Researcher: The target is a vigilin-like protein, possibly a single domain of it: ENERTKDLIVEQRFHRTIIGQKGEKIKEVRDKFPEVIINFPDPSQKSDIVQLRGPKNEVEKCAKFLQKIIADLIENSFSLSVPIFKQFHKNIIGKGGANIKKVRL

The starting nanobody, numbered sequentially along its chain, is: QVQLVESGGGLVQAGGSLRLSCAVSGRTFRINAMGWFRQAPGKEREFVATIRWSDGSTLYADSVKGRFTISRDTAKNMVFLQMNSLKIEDTALYYCAVLSNSYIDKDLLEYLIDYWGQGTQVTVSS

Predicted structure:
């Protein structure tokens, strides 16, 4: 059967987080897209490329799902560095924080 | 559909040896690595050894290093575990595993396994 491959650029620091402590996050993705193989590079290599293989339509859907997870990870990491100041700086934090929140999907 | 069949388990005295075999059948599946895990009664399943299919590079749990040797036959889609100097604590149900993922990490490998065998019992007596 014809195989479709799509490469996602995912910073290596997020690979472990996407998998989850006991594989719970990657299990969710694999359950939704059972025909898609999600290949993370060996941790010893300096690679940000996560490869998806499977039926074209399922690969595209899985890619979008993973990209949403990744976007949430990036947003939450940046939000953790900002939220202390929201309590004390009404519109100043809104200027920076609003831009960050608009990136969140 | 992929099916894994383990063999070679049994009862052996401490200090003895056993050789486990695992065959993969029903191929529509690419193998990047195969390995062995084990589960003793009342304990969580633990990593034993893995071998990368492309170059034969190996990784072992500290508890078996120097005593166990994993090997492969890529033509027959088989993996083997030679177990020497067996100890009572090696008693467990030993599972064969197939991995399509390139991510080999002792802590997370278990959660990336695509197919598991039914297991073969190894019992080490004093």
């Amino acid at each position: 059967e014809n195989e479709r491959t799509k490469d996602l650029i995912v910073e290596q620091r997020f690979h472990r987080t996407i998998i989850g402590q006991k594989g719970e996050k990657i299990k969710e993705v694999r359950d939704k897209f059972p025909e898609v193989i999600i290949n993370f590079p060996d941790p010893s290599q300096k690679s940000d490329i996560v490869q998806l293989r499977g039926p074209k339509n399922e690969v595209e859907k899985c890619a979008k799902f993973l990209q949403k997870i990744i976007a949430d990870l990036i947003e939450n990491s940046f939000s953790l560095s900002v939220p202390i100041f929201k309590q004390f700086h009404k519109n100043i934090i809104g200027k920076g924080g609003a831009n960050i929140k608009k990136v969140r999907l | 559909q992929v099916q894994l069949v383990e063999s070679g388990g049994g009862l052996v005295q401490a200090g003895g040896s056993l050789r486990l075999s695992c065959a993969v059948s029903g191929r529509t599946f690419r193998i990047n690595a195969m390995g062995w895990f084990r589960q003793a009664p009342g304990k969580e399943r633990e990593f034993v050894a893995t071998i990368r299919w492309s170059d034969g590079s190996t990784l072992y749990a500290d508890s078996v290093k120097g005593r166990f040797t994993i090997s492969r036959d890529t033509a027959k889609n088989m993996v083997f575990l030679q177990m020497n100097s067996l100890k009572i604590e090696d008693t467990a149900l030993y599972y064969c595993a197939v991995l399509s993922n390139s991510y080999i990490d002792k802590d997370l490998l278990e959660y990336l396994i695509d197919y598991w065998g039914q297991g073969t019992q190894v019992t080490v007596s004093s």

Where does it sit?

Modeller: Mainly through CDR3, it covers the target's helical Arg16, Ile19 and Arg30, the Lys22–Gly23 loop, and a strand and loop spanning Ile37 to Pro43. Every structure and outcome here is a prediction, unchecked by experiment. Mutated residues are always the binder's, and the partners they touch are the target's.

Researcher: The first trial is Ser102Thr/Tyr111Val, in CDR3. Ser102 hydrogen-bonds to Asn39 and touches Pro41; Tyr111 lies against Lys22 and Gly23.

Modeller: Computed binding goes down, and no reliable pose emerges. Branching may crowd position 102, or valine may be too short to replace the ring.

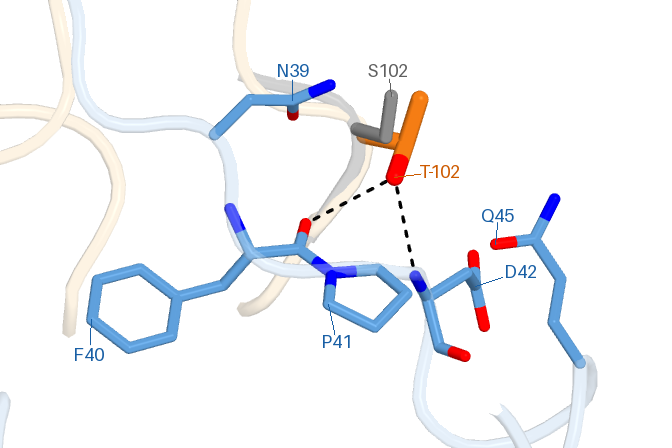
Ser102Thr near Asn39 and Pro41, with old side chains gray, new ones orange and target residues blue. In every panel, a dashed line is a polar contact in that particular model; only those that persist from model to model count as bonds in the text.

Researcher: What about Asn101Val/Ser102Lys? Asn101 hydrogen-bonds to the backbone of Ile38 and Phe40, beside Ser102.

Modeller: Predicted binding falls, with the placement uncertain. Valine's side chain cannot hydrogen-bond, and lysine may be too long for serine's spot.

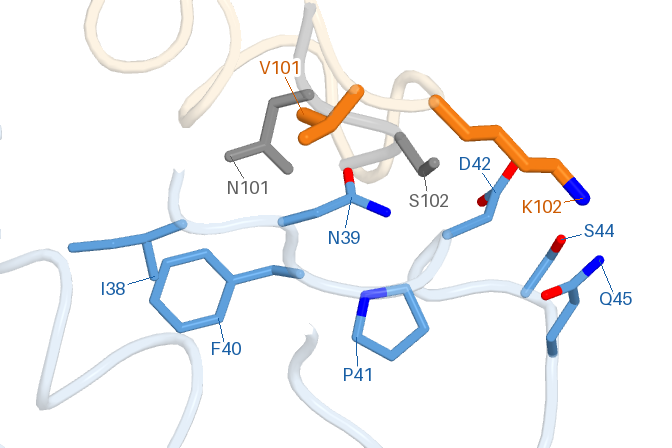
Asn101Val/Ser102Lys overlaid on the template's pose, near Ile38 to Asp42.

Researcher: And Tyr111Ile/Leu112Tyr? These positions cover Lys22–Gly23 and Ile19, respectively.

Modeller: Down goes computed binding, without a dependable pose. Moving the ring along one position may spoil both fits.

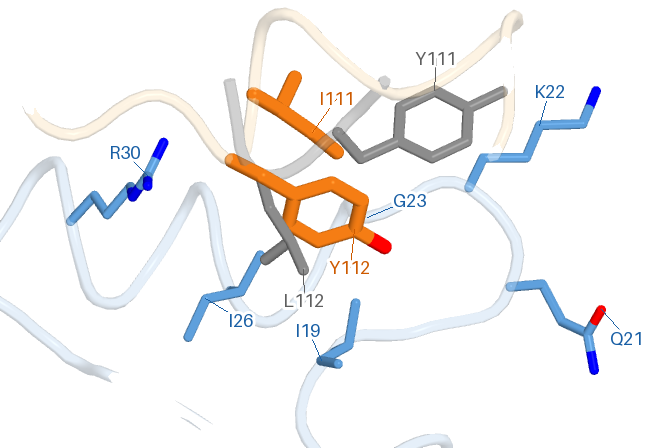
Tyr111Ile/Leu112Tyr near Ile19, Lys22 and Gly23.

Researcher: Next is Arg30His/Ile104Leu. The binder's Arg30, in CDR1, has no stable partner, and Ile104 grazes Asp42 and Pro43.

Modeller: Computed binding goes up, making this the template. Neither position gains contacts, but the binder's Ser102 adds a backbone hydrogen bond to Asp42. CDR3 may settle differently, though neither mutation can be singled out.

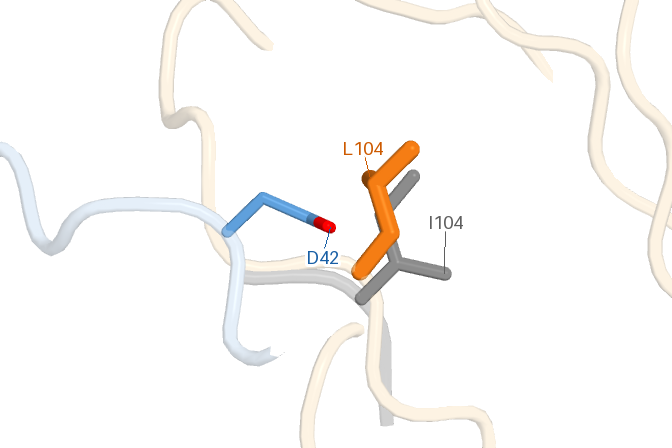
Ile104Leu near Asp42, with the old binder overlaid on the new pose.

Researcher: Ser100Phe/Asp105Glu/Glu110Leu? Ser100 skims Ile37 and Asn39, Asp105 forms a salt bridge with Arg16, and Glu110 has no steady partner.

Modeller: Predicted binding rises, and all three carry forward. Phe100 rests on Ile37, Glu105 keeps the bridge while reaching Pro43, and Leu110 stays unengaged. The binder's His30 now meets Ile37 and Arg53. Added nonpolar contact plausibly outweighs the backbone bonds lost from Ser102 to Asp42 and from Tyr111 to the target's Arg30.

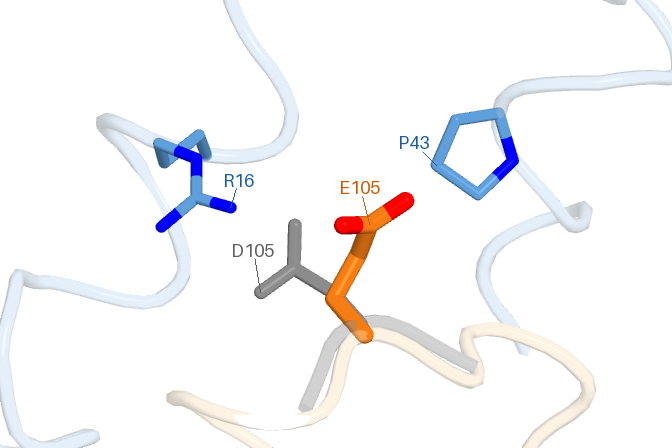
Asp105Glu beside Arg16 and Pro43.

Researcher: Then His30Glu/Leu112Tyr, changing that contact with Ile37 and Arg53, and the leucine on Ile19?

Modeller: Computed binding drops sharply, leaving no trustworthy pose. Glutamate could pair with Arg53 but lacks a ring to lay on Ile37. Tyrosine may again be too bulky at 112.

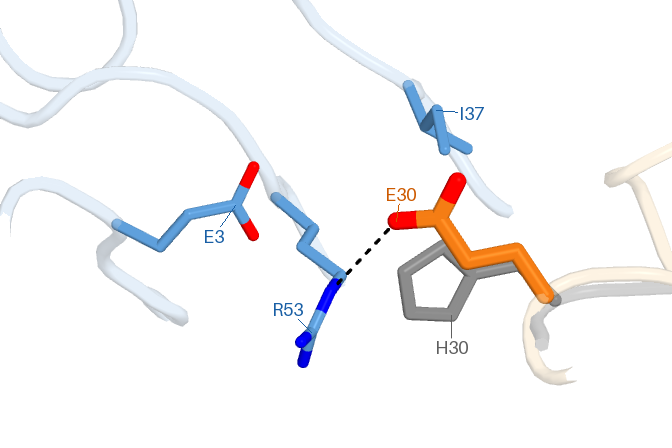
His30Glu near Glu3, Ile37 and Arg53.

Researcher: How does Tyr103Gln/Leu108Pro fare? Tyr103 nestles among Ile19, Phe40 and Pro43, bonding backbone to backbone with Phe40. Leu108 touches Arg16, Ile19 and Gln21.

Modeller: Predicted binding goes far down, and the pose is unresolved. Glutamine probably fills the hydrophobic patch poorly, while proline may distort CDR3.

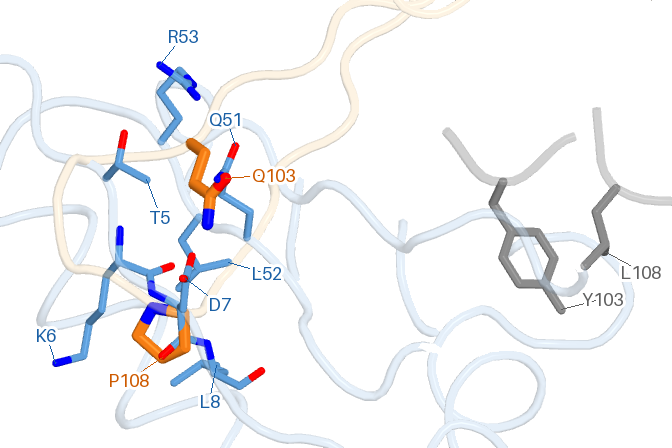
Tyr103Gln/Leu108Pro overlaid on the template's pose, with target Thr5 to Leu8 and Gln51 to Arg53.

Researcher: Phe29Ser/Asn32Lys, in CDR1? Phe29 has no lasting target contact, and Asn32 just brushes Asn39.

Modeller: Computed binding goes up, so this becomes the template. Ser29 is likewise unengaged and Lys32 only brushes Asn39; the contacts don't explain the gain.

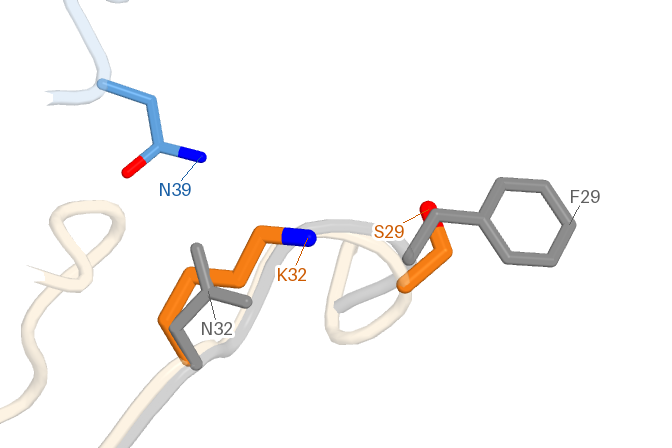
Phe29Ser/Asn32Lys, with target Asn39.

Researcher: Asn101Leu/Tyr111Asn? Asn101 bonds to the Ile38 and Phe40 backbone, and Tyr111 still covers Lys22–Gly23.

Modeller: There is a large fall in predicted binding. Leu101 touches Asn39 and Phe40 without those bonds. Asn111 bonds to Lys22's backbone and touches Gly23, but that may not replace a broad ring. The binder's Glu105 also leaves Pro43.

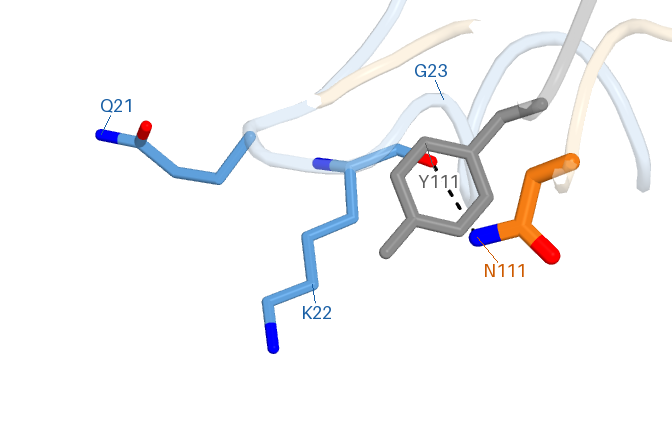
Tyr111Asn beside Gln21, Lys22 and Gly23.

Researcher: Consider Asn101Tyr/Ser102Tyr/Tyr103Trp, the stretch hydrogen-bonded along Ile38 to Asp42.

Modeller: Computed binding goes down steeply, with no convincing placement. Enlarging all three probably keeps the backbones too far apart to pair.

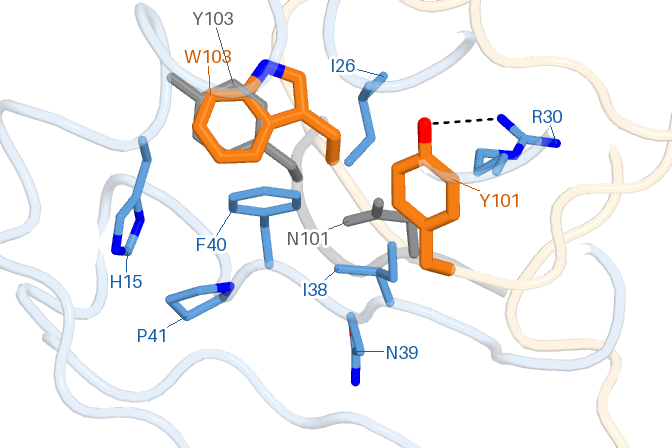
Asn101Tyr and Tyr103Trp near His15, Ile26 and Ile38 to Pro41.

Researcher: Tyr103Leu/Tyr111Leu/Asp114Met? The tyrosines cover the Ile19 patch and Lys22–Gly23; Asp114 forms a salt bridge with the target's Arg30.

Modeller: Predicted binding is much lower and the pose uncertain. Hydrophobicity alone may not substitute for the rings, though the acid disappears too.

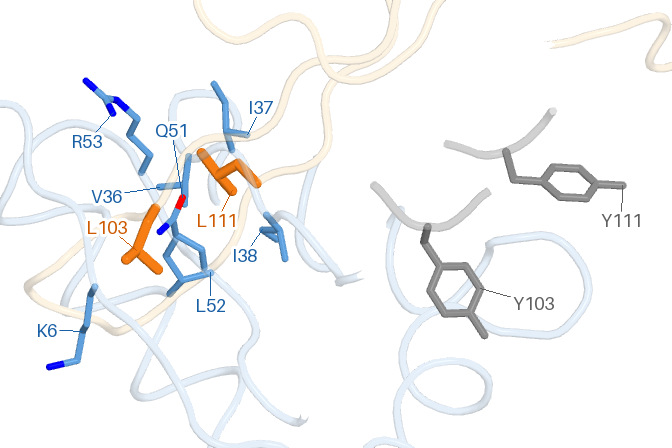
Tyr103Leu/Tyr111Leu overlaid on the template's pose, with target Val36 to Ile38 and Gln51 to Arg53.

Researcher: And Ser102Asn/Tyr103Asp, where serine bonds to Asn39, Phe40 and Asp42, and tyrosine sits between Ile19 and Pro43?

Modeller: Computed binding plunges, and no pose is credible. Burying aspartate in a hydrophobic patch is likely costly, and asparagine may crowd its neighbours.

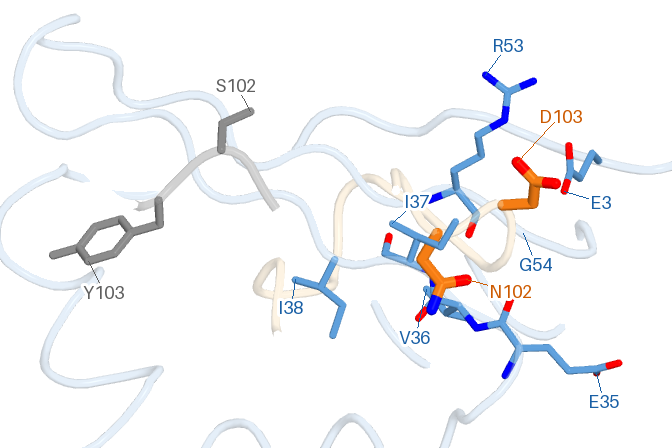
Ser102Asn/Tyr103Asp overlaid on the template's pose, with target Glu35 to Ile38 and Arg53.

Researcher: What of Lys32Tyr/Phe100Arg? Lys32 grazes Asn39, and Phe100 leans on Ile37.

Modeller: Predicted binding holds about level, so the template stays. Tyr32 lies against Asn39 and Arg100 still covers Ile37, presumably with its hydrocarbon stem. The binder's Arg27 loses its salt bridge to Glu3, so gains and losses may cancel.

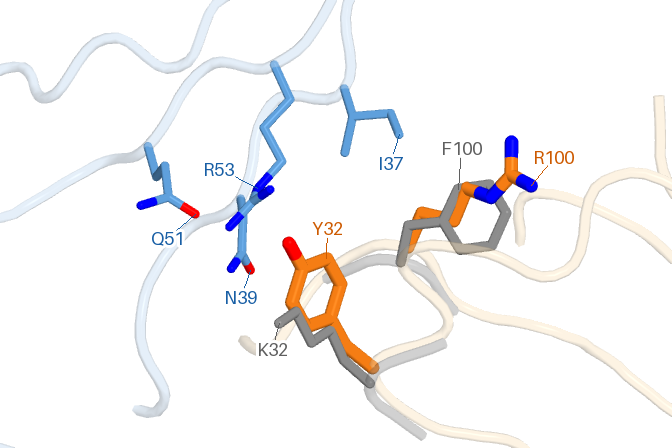
Lys32Tyr/Phe100Arg near Ile37, Asn39 and Arg53.

Researcher: Arg27Ser/Glu105Leu? Arg27 pairs with Glu3; Glu105 pairs with Arg16 and touches Pro43.

Modeller: Computed binding goes down a long way. Ser27 has no steady partner, and Leu105 keeps only Pro43. Since the previous trial tolerates losing the Glu3 bridge, the Arg16 bridge is the likelier cost.

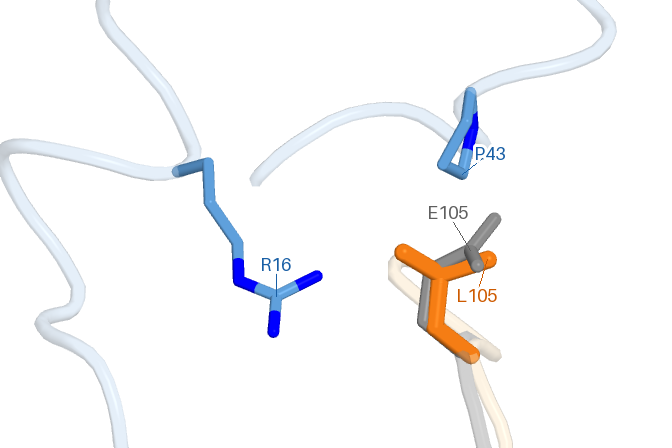
Glu105Leu beside Arg16 and Pro43.

Researcher: Asn101Ile/Asp114His, replacing the bonds to the Ile38 and Phe40 backbone and the bridge to the target's Arg30?

Modeller: Computed binding is essentially unchanged, and the template stands. Ile101 sits against Asn39 and Phe40, while His114 touches and hydrogen-bonds to Arg30. New packing may compensate, so Asn101's bonds look replaceable. That points toward Tyr111Asn in the earlier Asn101Leu/Tyr111Asn loss, although leucine and isoleucine differ in shape.

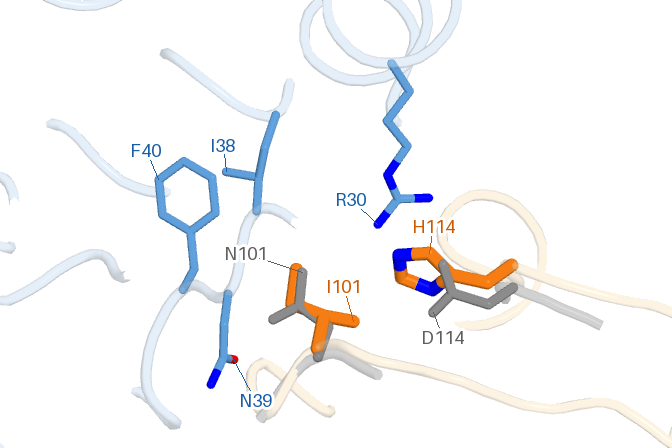
Asn101Ile/Asp114His near target Arg30 and Ile38 to Phe40.

Researcher: Leu108Glu/Tyr111Ser? Leu108 rests on Arg16 and Ile19, and Tyr111 on Lys22–Gly23.

Modeller: Predicted binding falls heavily. Glu108 bridges to Arg16 and touches Ile19 and Lys22, but the binder's Asp107 loses its own Arg16 bridge, and its Glu105 nears the like-charged Asp42. Ser111 bonds to Lys22's backbone. Crowded acids and the missing ring could both contribute.

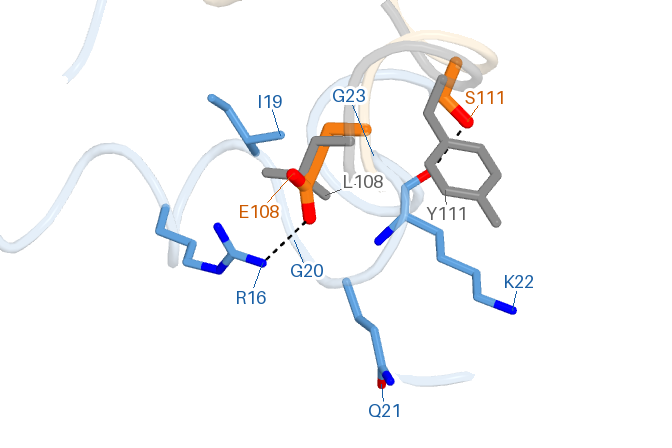
Leu108Glu/Tyr111Ser near Arg16, Ile19, Lys22 and Gly23.

Researcher: And Arg52Pro/Leu108Ile/Asp114Ser? Arg52, in CDR2, pairs with Asp42, Leu108 covers Arg16 and Ile19, and Asp114 pairs with the target's Arg30.

Modeller: Computed binding goes down markedly. Ile108 keeps leucine's partners and adds Lys22, but Pro52 loses Asp42 and Ser114 hardly reaches Arg30. The missing salt bridges are the likely cause, perhaps with strain from proline.

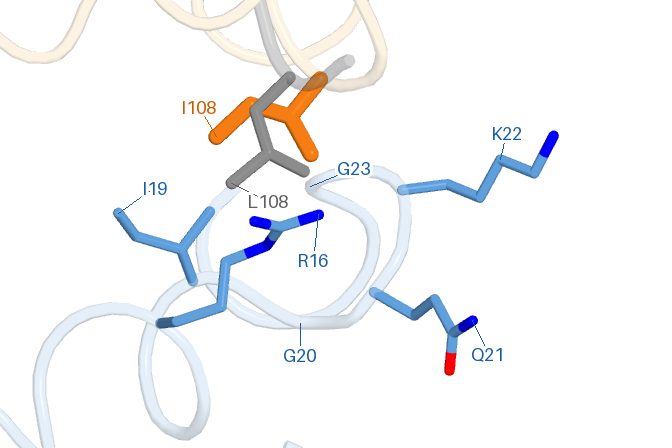
Leu108Ile near Arg16, Ile19 and Lys22.

Researcher: Which design comes out best overall?

Modeller: The template carrying Phe29Ser/Arg30His/Asn32Lys/Ser100Phe/Ile104Leu/Asp105Glu/Glu110Leu. Its predicted binding is far above the start's, with a confidently modelled interface.

Its sequence is: QVQLVESGGGLVQAGGSLRLSCAVSGRTSHIKAMGWFRQAPGKEREFVATIRWSDGSTLYADSVKGRFTISRDTAKNMVFLQMNSLKIEDTALYYCAVLFNSYLEKDLLLYLIDYWGQGTQVTVSS

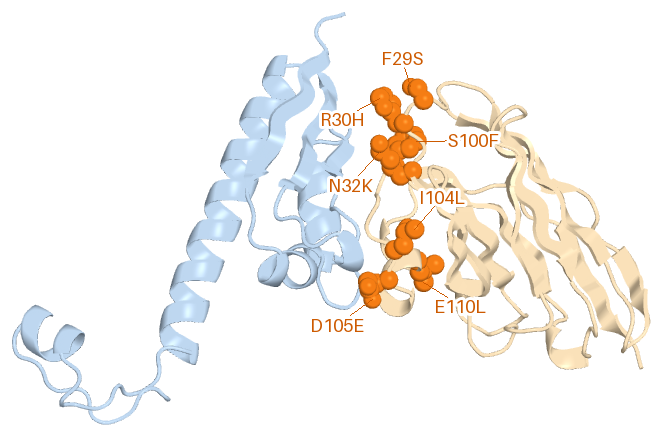
The final complex, with the target pale blue, the binder pale orange and changed side chains as orange spheres.

Researcher: What does this target want from a binder?

Modeller: The predictions favor a CDR3 whose positions 101 to 103 run closely along the target's Ile38 to Asp42. That means asparagine or possibly isoleucine at 101, a small serine at 102, and tyrosine at 103 against Ile19, Phe40 and Pro43. They also favor leucines at 108 and 112 over Ile19, tyrosine at 111 over Lys22–Gly23, and the binder's His30 and a large residue at 100 against Ile37.

Around that core, the binder's Glu105 and Asp107 complement Arg16, its Arg52 complements Asp42, and aspartate or perhaps histidine at 114 suits the target's Arg30.

The predictions disfavor enlarging 102, replacing either tyrosine, putting a ring at 112, adding an acid at 108, or removing several salt bridges together. Every trial combines mutations, so each single-position preference remains an inference.